# An antibody Fv on the strand surface of archaeal elongation factor 1-beta

The binder covered a patch of strands on archaeal elongation factor 1-beta, together with both ends of the target's chain. The middle of this patch was largely hydrophobic, with charged side chains around its edge. All complexes described here were modelled, so the structures and binding outcomes are predictions, not measurements.

Target sequence: MATVGVIIQVVPGSPDADFDKISEECSKLIKAFAETERVDVKLEPMAFGLKAIKLLFLMEEEKGDLEPLEEQLKKVEGVQNAETIDVRRTIG

Starting Fv: VH: EVQLVESGGGLVQPGGSLRLSCAASGFGAEFEVMHWVRQAPGKGLEWVASILVNFEDTYYADSVKGRFTISADTSKNTAYLQMNSLRAEDTAVYYCARSEDGYGGYFHYWGQGTLVTVSS VL: DIQMTQSPSSLSASVGDRVTITCRASQSISNYLAWYQQKPGKAPKLLIYSASTLQSGVPSRFSGSRSGTDFTLTISSLQPEDFATYYCQQAYSKSLTFGQGTKVEIK

Backbone model:
């Protein structure tokens, strides 16, 4: 059973967004979906003062399709988009 | 370019402890995996432990579980192997190794090794 | 743990020979198999990963193949620098294991 590393990119709709709050709420949803206690959060600058929020986590490959998680993340207040940008096998 | 340099090997009595270090040339990958692999004199290769550096998830061979701890300090680009309750059969050259991102079970890069001798 | 059984344990060959080393897994491991080369006093070097993918910088005379749980490393025309010990290693489980090694010696 493989462990995969996943990167989801969340784009807030405004440069005035509360990035910490968005990151915290998205991390809670990811932890529940992936059954993990760890989500690494990285903020990367975009144009016009916006920042992309990259959420990095591990999950067992058998957890399946990430589309339901993406849909949950898009519903978080302040989120314009959520998209899986990378899935990689790590160990196992 | 990836370079790995091990240190901390030496002579130790059974039941003793040592900490090995592996200085790496930058931890750049999000899902970077570091490993320790050992080789007893005249014997084959034996995997010892692995760590997903940024997530601190760890994996151990049964022969070392409970006695060895792998860890990493990303601010120092260094992985460690804390070895406790050492036994004569732990005598080996210890290599650190690094996987290419996305290929975490393979040993793409190797250090030159550090010798650990456990002897009365 | 997944056991990896290599054969032969050693072999003697001449420069120019075709050399074949076999590694058998105790269960299915898909394509998660690597081959390493190790020379005396040196760290191992990755040759092949994912059963058949040649690592960058490795000469094309090295190749790998899979048939079920049997994996083969082939050196199509042995060169003087190829006299070494070769190891297979499974990357399928979270408990990584090597074969016992195959020493390739000059005849």
């Amino acid at each position: 059973m493989a462990t995969v590393g996943v990167i989801i990119q969340v784009v807030p709709g405004s440069p005035d967004a509360d990035f910490d709050k968005i990151s915290e709420e998205c991390s809670k949803l990811i932890k529940a979906f992936a059954e993990t206690e760890r989500v690494d959060v990285k903020l990367e600058p975009m144009a016009f003062g916006l920042k992309a929020i990259k959420l990095l986590f591990l999950m067992e490959e058998e957890k399946g399709d990430l589309e339901p998680l993406e849909e949950q993340l898009k519903k978080v207040e302040g989120v314009q988009n959520a998209e899986t940008i990378d899935v990689r096998r790590t160990i196992g | 370019e990836v370079q790995l340099v091990e240190s901390g090997g030496g002579l130790v009595q059974p039941g003793g402890s040592l900490r090995l270090s592996c200085a790496a040339s930058g931890f750049g990958a999000e899902f970077e995996v570091m490993h320790w692999v050992r080789q007893a004199p005249g014997k084959g290769l034996e995997w010892v432990a692995s760590i997903l550096v940024n997530f601190e998830d760890t994996y151990y061979a049964d022969s070392v579980k409970g006695r060895f701890t792998i860890s990493a300090d990303t601010s120092k680009n260094t992985a460690y192997l804390q070895m406790n309750s050492l036994r004569a059969e732990d005598t080996a050259v210890y290599y650190c190794a690094r996987s290419e991102d996305g290929y975490g079970g393979y040993f793409h890069y190797w250090g030159q090794g550090t010798l650990v001798t456990v002897s009365s | 743990d997944i056991q990896m059984t290599q054969s032969p344990s050693s072999l003697s060959a001449s420069v120019g020979d075709r050399v074949t080393i076999t590694c058998r897994a105790s269960q299915s491991i898909s394509n998660y198999l690597a081959w390493y080369q190790q020379k005396p006093g040196k760290a191992p070097k990755l040759l092949i990963y994912s059963a058949s993918t040649l690592q960058s910088g490795v000469p094309s005379r090295f190749s790998g193949s899979r048939s079920g749980t049997d994996f083969t490393l082939t050196i199509s025309s042995l060169q003087p620098e190829d006299f070494a010990t070769y190891y297979c290693q499974q990357a399928y489980s979270k408990s990584l294991t090597f074969g016992q090694g195959t020493k390739v010696e000059i005849k």

Binder residues are marked VH or VL, and all others belong to the target. Numbering runs sequentially along each chain, not by an antibody scheme. Each step was compared with the parent, meaning the best design up to that point.

## The hydrophobic centre and Arg88

Step 1 changed VH Phe31 to Ser and VH Ser50 to Ala. The CDR-H1 phenylalanine lay across Gly5, Val6, Ile7, Leu56, Leu58, Arg88 and Thr90, whereas the serine only grazed Ile91. Predicted affinity fell sharply, and the variant could not be placed reliably on the target. Removing a large ring from a hydrophobic patch was the likelier cause, although the substitutions were not separated.

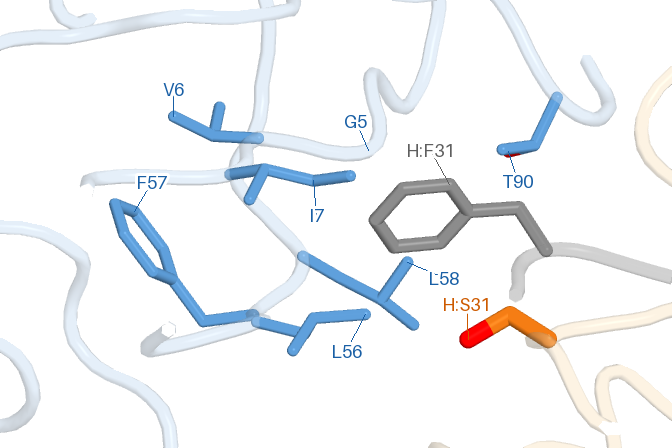
VH Phe31 to Ser, overlaid on the parent's pose near Gly5, Ile7, Leu56 and Leu58, with the old side chain gray, the new one orange and target residues blue. In every panel, a dashed line is a polar contact in that particular model; the text goes by what most predictions agree on, which may be fewer bonds.

In step 2, the only substitution was VH Asp101 to Glu, in CDR-H3. The aspartate rested against Arg88 and formed a salt bridge with it. This variant ranked far worse and had no dependable binding mode. Glutamate keeps the charge and adds just a methylene, so the size of the drop had no clear structural explanation.

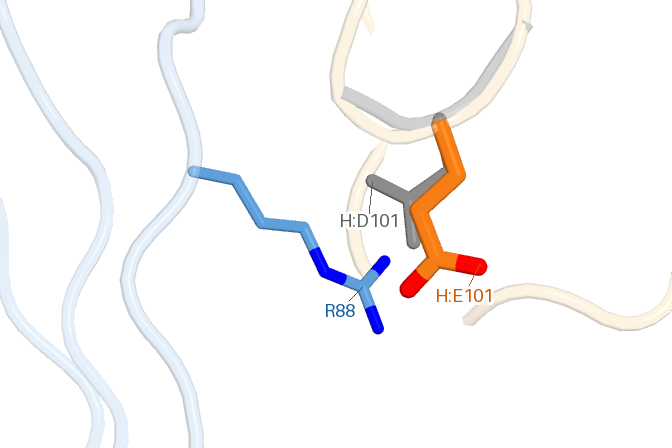
VH Asp101 to Glu, overlaid on the parent's pose beside Arg88.

Step 3 combined VH Phe31 to Met, VH Ser50 to Ala and VH Leu52 to Thr. Alongside the ring's broad footprint and the serine's marginal contact, the leucine lay against Leu58 and Thr90. Computed binding went down steeply, again without a trustworthy pose. Flexible methionine and smaller, more polar threonine may have covered the hydrophobic centre poorly.

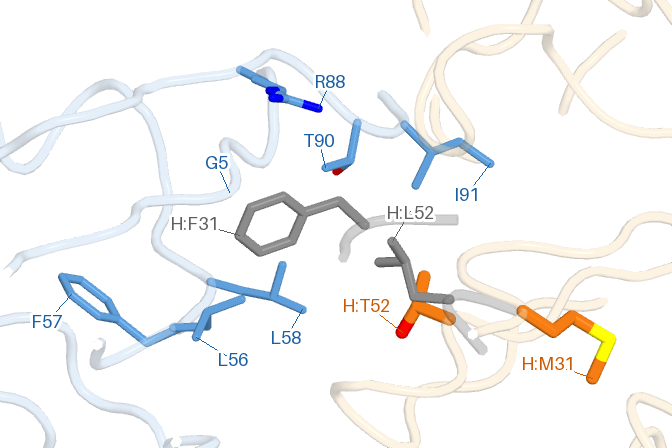
VH Phe31 to Met and VH Leu52 to Thr, overlaid on the parent's pose near Leu56, Leu58 and Thr90.

## CDR-H2, the light chain and the target's termini

Step 4 reversed a charge, VH Asp57 to Lys, at a position that leaned on Leu58. Predicted affinity rose, and this design became the parent. The lysine still touched Leu58. VH Tyr59 gained a hydrogen bond to Thr3 as VL Lys94 lost its own, and VH Phe55 traded a backbone hydrogen bond to Arg38 for packing against it. A positive charge may have suited the neighbourhood of Glu60 better, though no salt bridge appeared.

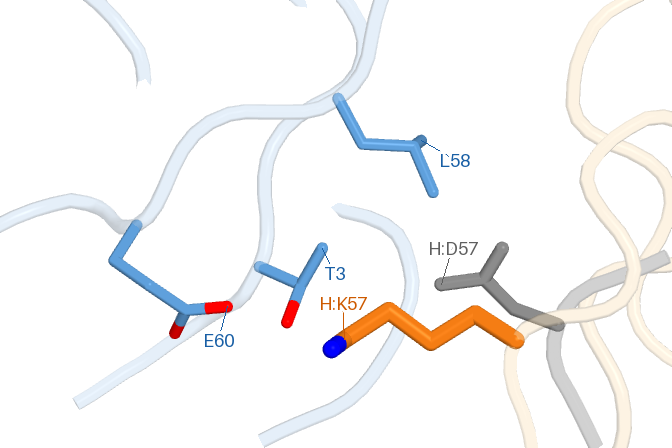
VH Asp57 to Lys, shown with Thr3, Leu58 and Glu60.

Step 5 brought VH Tyr59 to Asp, VL Tyr32 to Gln and VL Lys94 to Ile. The VH tyrosine bonded to Thr3 and touched Ile91, while the VL tyrosine lay on Arg89 and hydrogen-bonded to it. The lysine paired with Glu60 and bonded to the Met1 backbone. The result ranked far worse, with its position on the target uncertain. Both rings and a salt bridge had been removed together, so no single loss could be blamed.

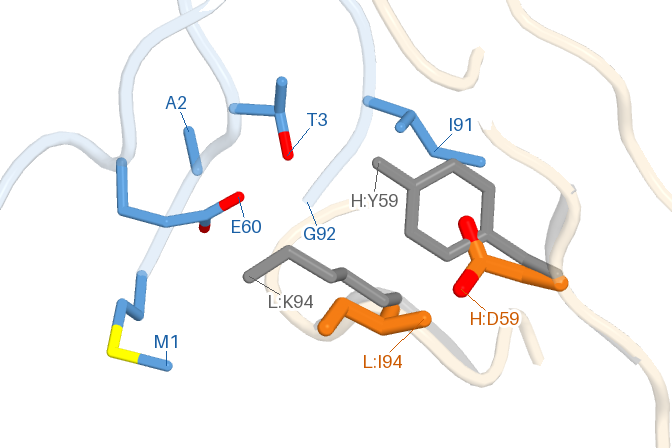
VL Lys94 to Ile and VH Tyr59 to Asp, overlaid on the parent's pose near Met1, Thr3, Glu60 and Ile91.

Step 6 joined VH Asn54 to Leu, VH Asp101 to Glu and VL Lys94 to Asn. The VH asparagine only brushed Arg38 and Asp40, while the aspartate and lysine bridged to Arg88 and Glu60, respectively. Predicted affinity fell a long way. The pose shifted, and none of the new residues held a stable contact. Other contacts went too, including a salt bridge from VH Glu30 to Arg88. Disturbing charge pairs on both sides of the site may have unseated the Fv.

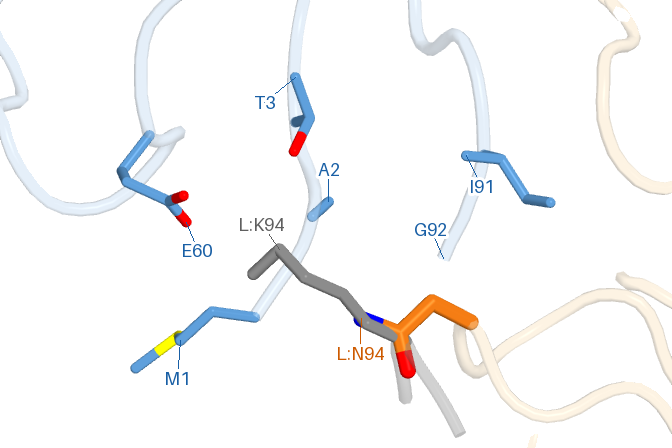
VL Lys94 to Asn, shown with Met1, Thr3, Glu60 and Gly92.

## The aromatic residues and their neighbours

Step 7 changed VH Phe31 to Leu, VH Phe55 to Tyr and VL Tyr32 to Phe. VH Phe31 covered the centre, VH Phe55 lay against Arg38, Asp40, Leu56, Phe57 and Leu58, and VL Tyr32 held Arg89. Computed binding went down heavily, and no convincing pose emerged. Conservative as these substitutions looked, a smaller side chain at VH 31 or an added hydroxyl at VH 55 could have spoiled a close fit.

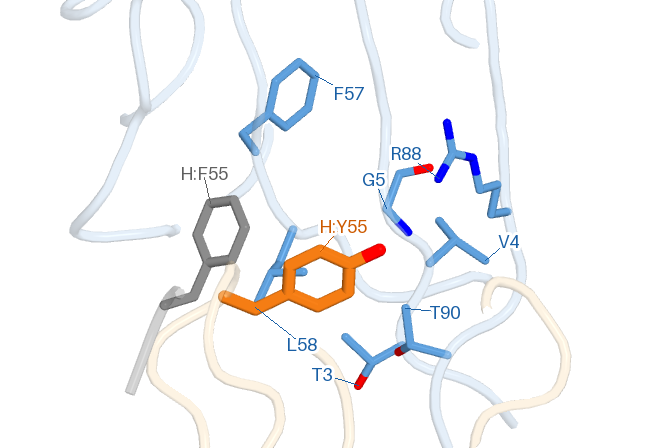
VH Phe55 to Tyr, overlaid on the parent's pose near Gly5, Phe57 and Leu58.

Step 8 made VH Ala29 to Gly, VH Leu52 to Ile and VH Asp101 to Glu. The alanine had no lasting target contact, the leucine touched Leu58 and Thr90, and the aspartate paired with Arg88. The combination ranked better, and all three were carried forward. Isoleucine kept the leucine's contacts and also reached Thr3, glutamate retained the salt bridge, and glycine stayed clear of the target. VH Phe31 lost touch with Thr90.

Improved packing or a more flexible CDR-H1 may have helped, but neither was isolated. Since the same glutamate had fared badly alone in step 2, its effect apparently depended on the surrounding sequence.

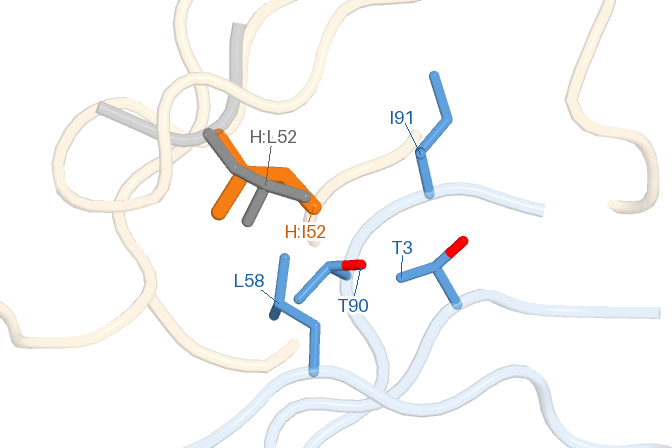
VH Leu52 to Ile, shown with Thr3, Leu58, Thr90 and Ile91.

## The rim of the site

Step 9 tried VL Ser93 to Thr in CDR-L3, where the serine just skimmed Gly92. Predicted affinity stayed about level, and the parent was kept. Threonine made the same faint contact, so its extra methyl probably had little to engage.

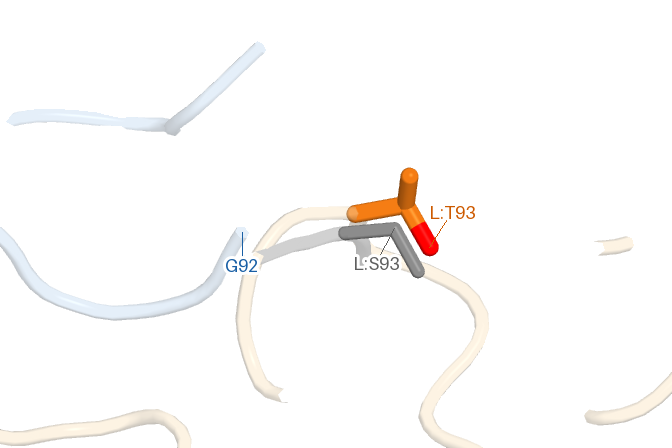
VL Ser93 to Thr beside Gly92.

Step 10 paired VH Glu30 to Asp with VH Asn54 to Arg. In this parent, the glutamate bridged to Lys42 and Arg88 and touched Leu56, while the asparagine's backbone bonded to Arg38. Computed binding went up, giving a new parent. The shorter aspartate kept Lys42 and Leu56 but let go of Arg88. The arginine preserved the backbone bond, lay against Asp40 and Leu56, and formed a salt bridge with Asp40, which VH Phe55 no longer touched. That pairing plausibly outweighed having like-charged Lys42 nearby, though the aspartate may also have contributed.

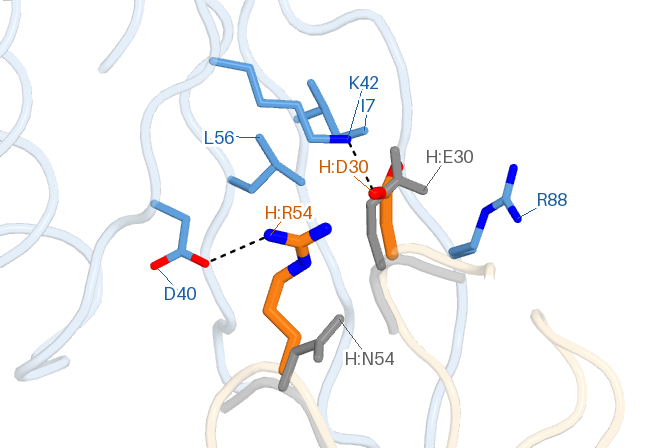
VH Asn54 to Arg and VH Glu30 to Asp, shown with Asp40, Lys42, Leu56 and Arg88.

Step 11 changed VH Arg54 to Leu, replacing the residue that engaged Arg38, Asp40 and Leu56. The variant ranked worse. Leucine touched only Asp40, whose carboxylate it could not pair with. This suggested that the arginine's charge and reach were worth more here than hydrophobicity.

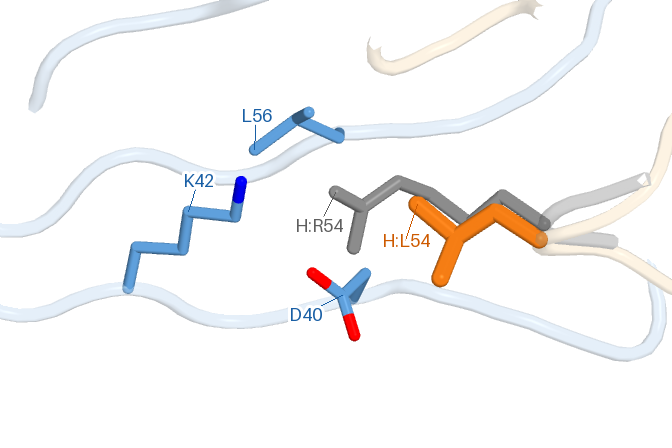
VH Arg54 to Leu, shown with Asp40, Lys42 and Leu56.

In step 12, VL Lys94 to Asn was made alone, at the position linking the Met1 backbone and Glu60. Predicted affinity fell steeply. Asparagine merely grazed Met1, Ile91 and Gly92, and VH Ile52 exchanged its Thr3 contact for Ile91. A short, neutral side chain apparently could not replace the long cation, which may also account for part of the losses in steps 5 and 6.

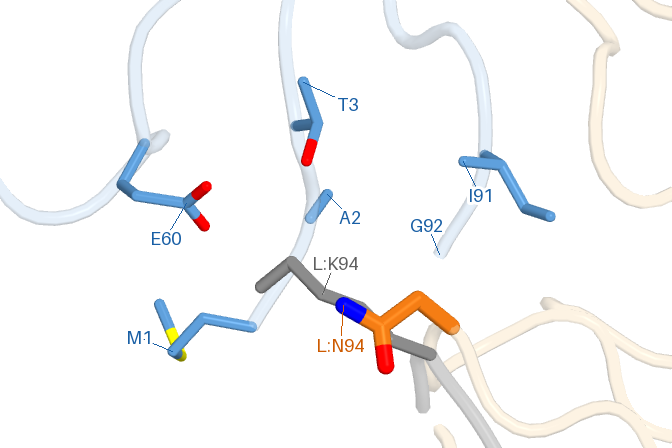
VL Lys94 to Asn, shown with Met1, Glu60, Ile91 and Gly92.

## Along the C-terminal strand

Step 13 changed VH Gly105 to Tyr. This CDR-H3 glycine made a backbone-to-backbone hydrogen bond with Thr90. Computed binding went down. The tyrosine kept that bond and added packing against Arg89, Thr90 and Ile91, and the VL Ala91 backbone gained a bond to Arg89. However, VL Tyr32 lost its hydrogen bond to Arg89, and VH Ile52 left Thr3. Fitting in the ring probably disturbed its neighbours more than the added surface repaid.

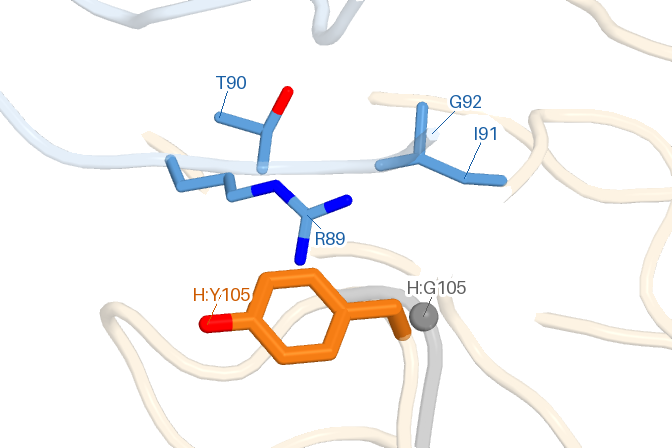
VH Gly105 to Tyr, shown with Arg89, Thr90, Ile91 and Gly92.

Step 14 took VL Tyr92 to Asn, where the tyrosine made only glancing contact with Met1, Arg89 and Gly92. The design ranked about the same and was not adopted. Asparagine brushed the same residues, suggesting that this ring had added little.

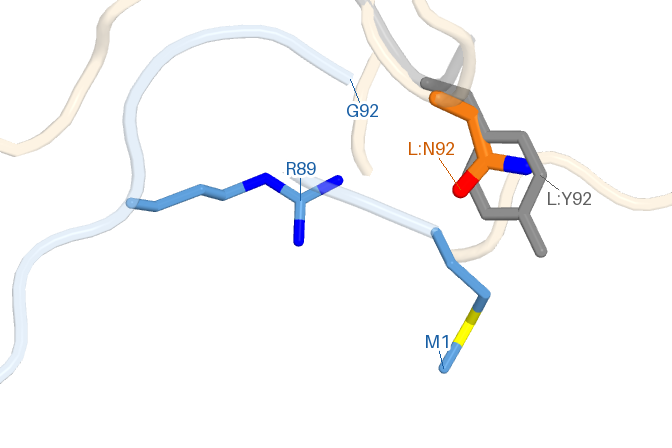
VL Tyr92 to Asn, shown with Met1, Arg89 and Gly92.

Next door, step 15 changed VL Ala91 to Pro. The alanine sat at the fringe of Arg89 and Gly92. Computed binding was essentially unchanged, so the parent stood. Proline grazed only Gly92, and VH Ile52 lost contact with Thr3. The loop seemed to tolerate a stiffer backbone, and the Thr3 contact looked dispensable.

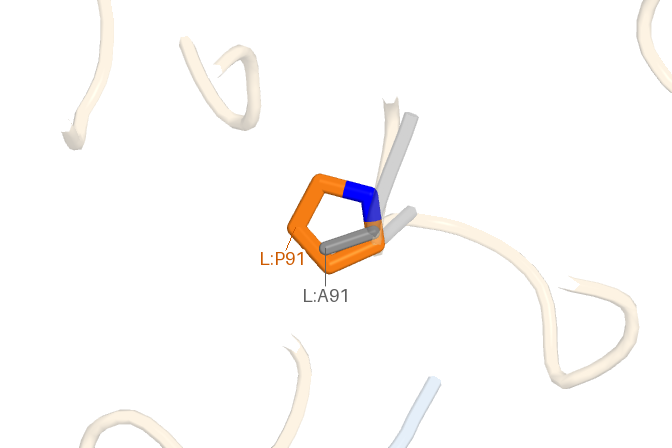
Close-up of VL Ala91 to Pro, with no target residue near enough to be drawn.

Step 16 made VL Tyr32 to Phe by itself, in the CDR-L1 residue that both lay on Arg89 and hydrogen-bonded to it. Predicted affinity held roughly steady, and tyrosine was retained. Phenylalanine kept the packing without the bond. The hydroxyl therefore seemed to matter little, which pointed to the VH substitutions as the likelier problem in step 7.

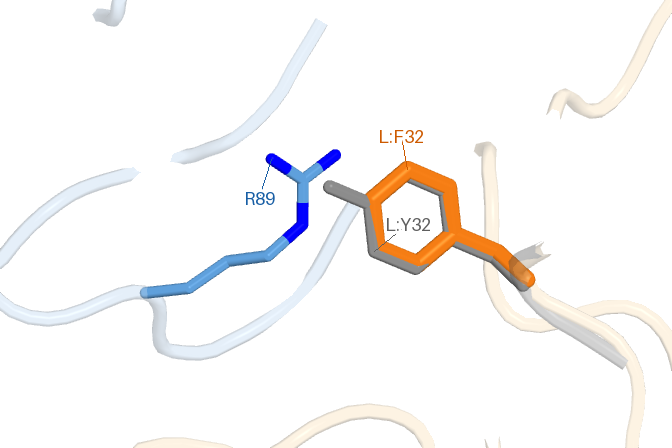
VL Tyr32 to Phe beside Arg89.

## CDR-H1 and the basic residues around the centre

Step 17 combined VH Asp30 to Glu with VH Glu101 to Arg. The aspartate paired with Lys42 and touched Leu56, and the glutamate paired with Arg88. This design ranked worse. VH Glu30 reproduced the aspartate's contacts, whereas VH Arg101 put a positive charge beside Arg88. Turning a salt bridge into repulsion was the probable cause, though it was not tested separately.

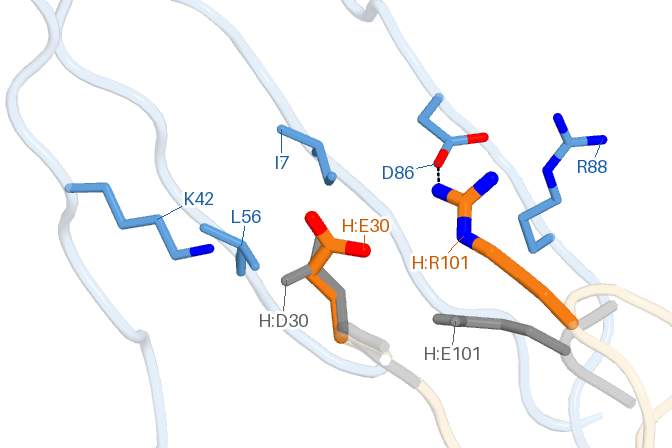
VH Asp30 to Glu and VH Glu101 to Arg, shown with Lys42, Leu56, Asp86 and Arg88.

Step 18 changed VH Phe31 to Tyr, VH Tyr59 to Leu and VL Tyr32 to Asp. The phenylalanine covered Gly5, Val6, Ile7, Leu56 and Leu58, the VH tyrosine engaged Thr3 and Ile91, and the VL tyrosine held Arg89. Computed binding went down by a wide margin. VH Tyr31 kept Gly5 and Ile7 but gave up Val6 and both leucines for Arg88 and Thr90. VH Leu59 touched Ile91 without bonding to Thr3, and VL Asp32 formed a salt bridge with Arg89. That bridge apparently could not offset the lost packing and hydrogen bonds.

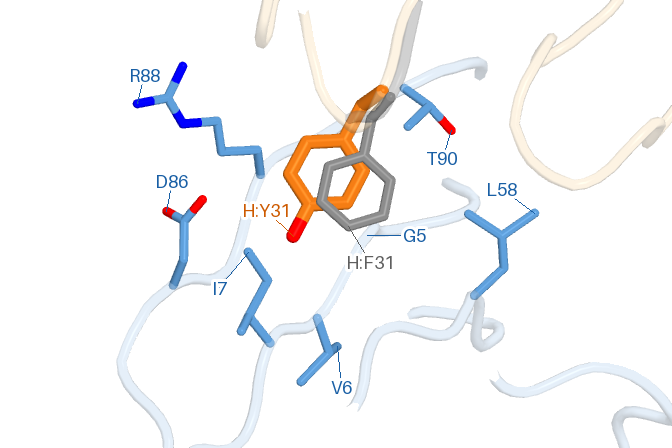
VH Phe31 to Tyr, shown with Gly5, Ile7, Leu58, Arg88 and Thr90.

## What this surface asks of a binder

The best design came from step 10. It ranked far better than the start and had a confidently predicted interface. Its substitutions were all in VH: Ala29 to Gly, Glu30 to Asp, Leu52 to Ile, Asn54 to Arg, Asp57 to Lys and Asp101 to Glu.

Final Fv: VH: EVQLVESGGGLVQPGGSLRLSCAASGFGGDFEVMHWVRQAPGKGLEWVASIIVRFEKTYYADSVKGRFTISADTSKNTAYLQMNSLRAEDTAVYYCARSEEGYGGYFHYWGQGTLVTVSS VL: DIQMTQSPSSLSASVGDRVTITCRASQSISNYLAWYQQKPGKAPKLLIYSASTLQSGVPSRFSGSRSGTDFTLTISSLQPEDFATYYCQQAYSKSLTFGQGTKVEIK

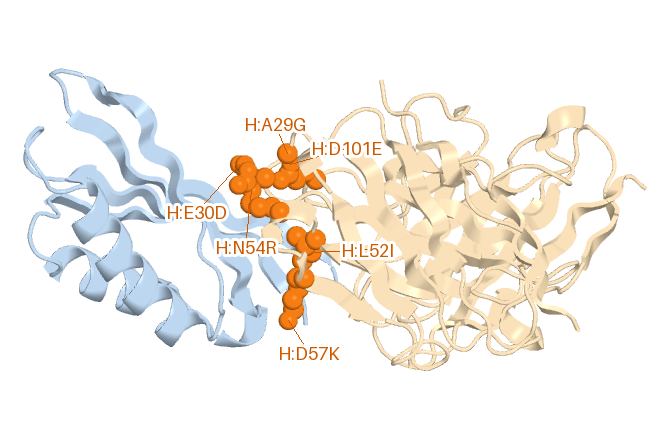
The whole final complex, with the target pale blue, the binder pale orange and side chains that differ from the start as orange spheres.

At the centre, the predictions favored hydrophobic cover for Leu56 and Leu58, supplied by VH Phe31, VH Ile52 and VH Phe55. Every variant that replaced VH Phe31 ranked far worse, although each carried other substitutions. Nearby, VH Tyr59 offered Thr3 a hydroxyl and Ile91 a ring.

Around the edge, they favored complementary charges: VL Lys94 for Glu60, VH Arg54 for Asp40, and acids at VH 30 and VH 101 for Lys42 and Arg88. Lysine was also preferred over aspartate at VH 57. Along the C-terminal strand, VH Gly104 and VH Gly105 bonded to the Thr90 backbone, and either tyrosine or phenylalanine at VL 32 served against Arg89. VL 91 to 93 tolerated the substitutions tried, without gain.

The models argued against neutral replacements for VL Lys94 or VH Arg54, a positive charge facing Arg88, and a bulky ring at VH 105. They also urged caution with conservative swaps, since glutamate at VH 101 appeared in both a steep predicted loss and the best design.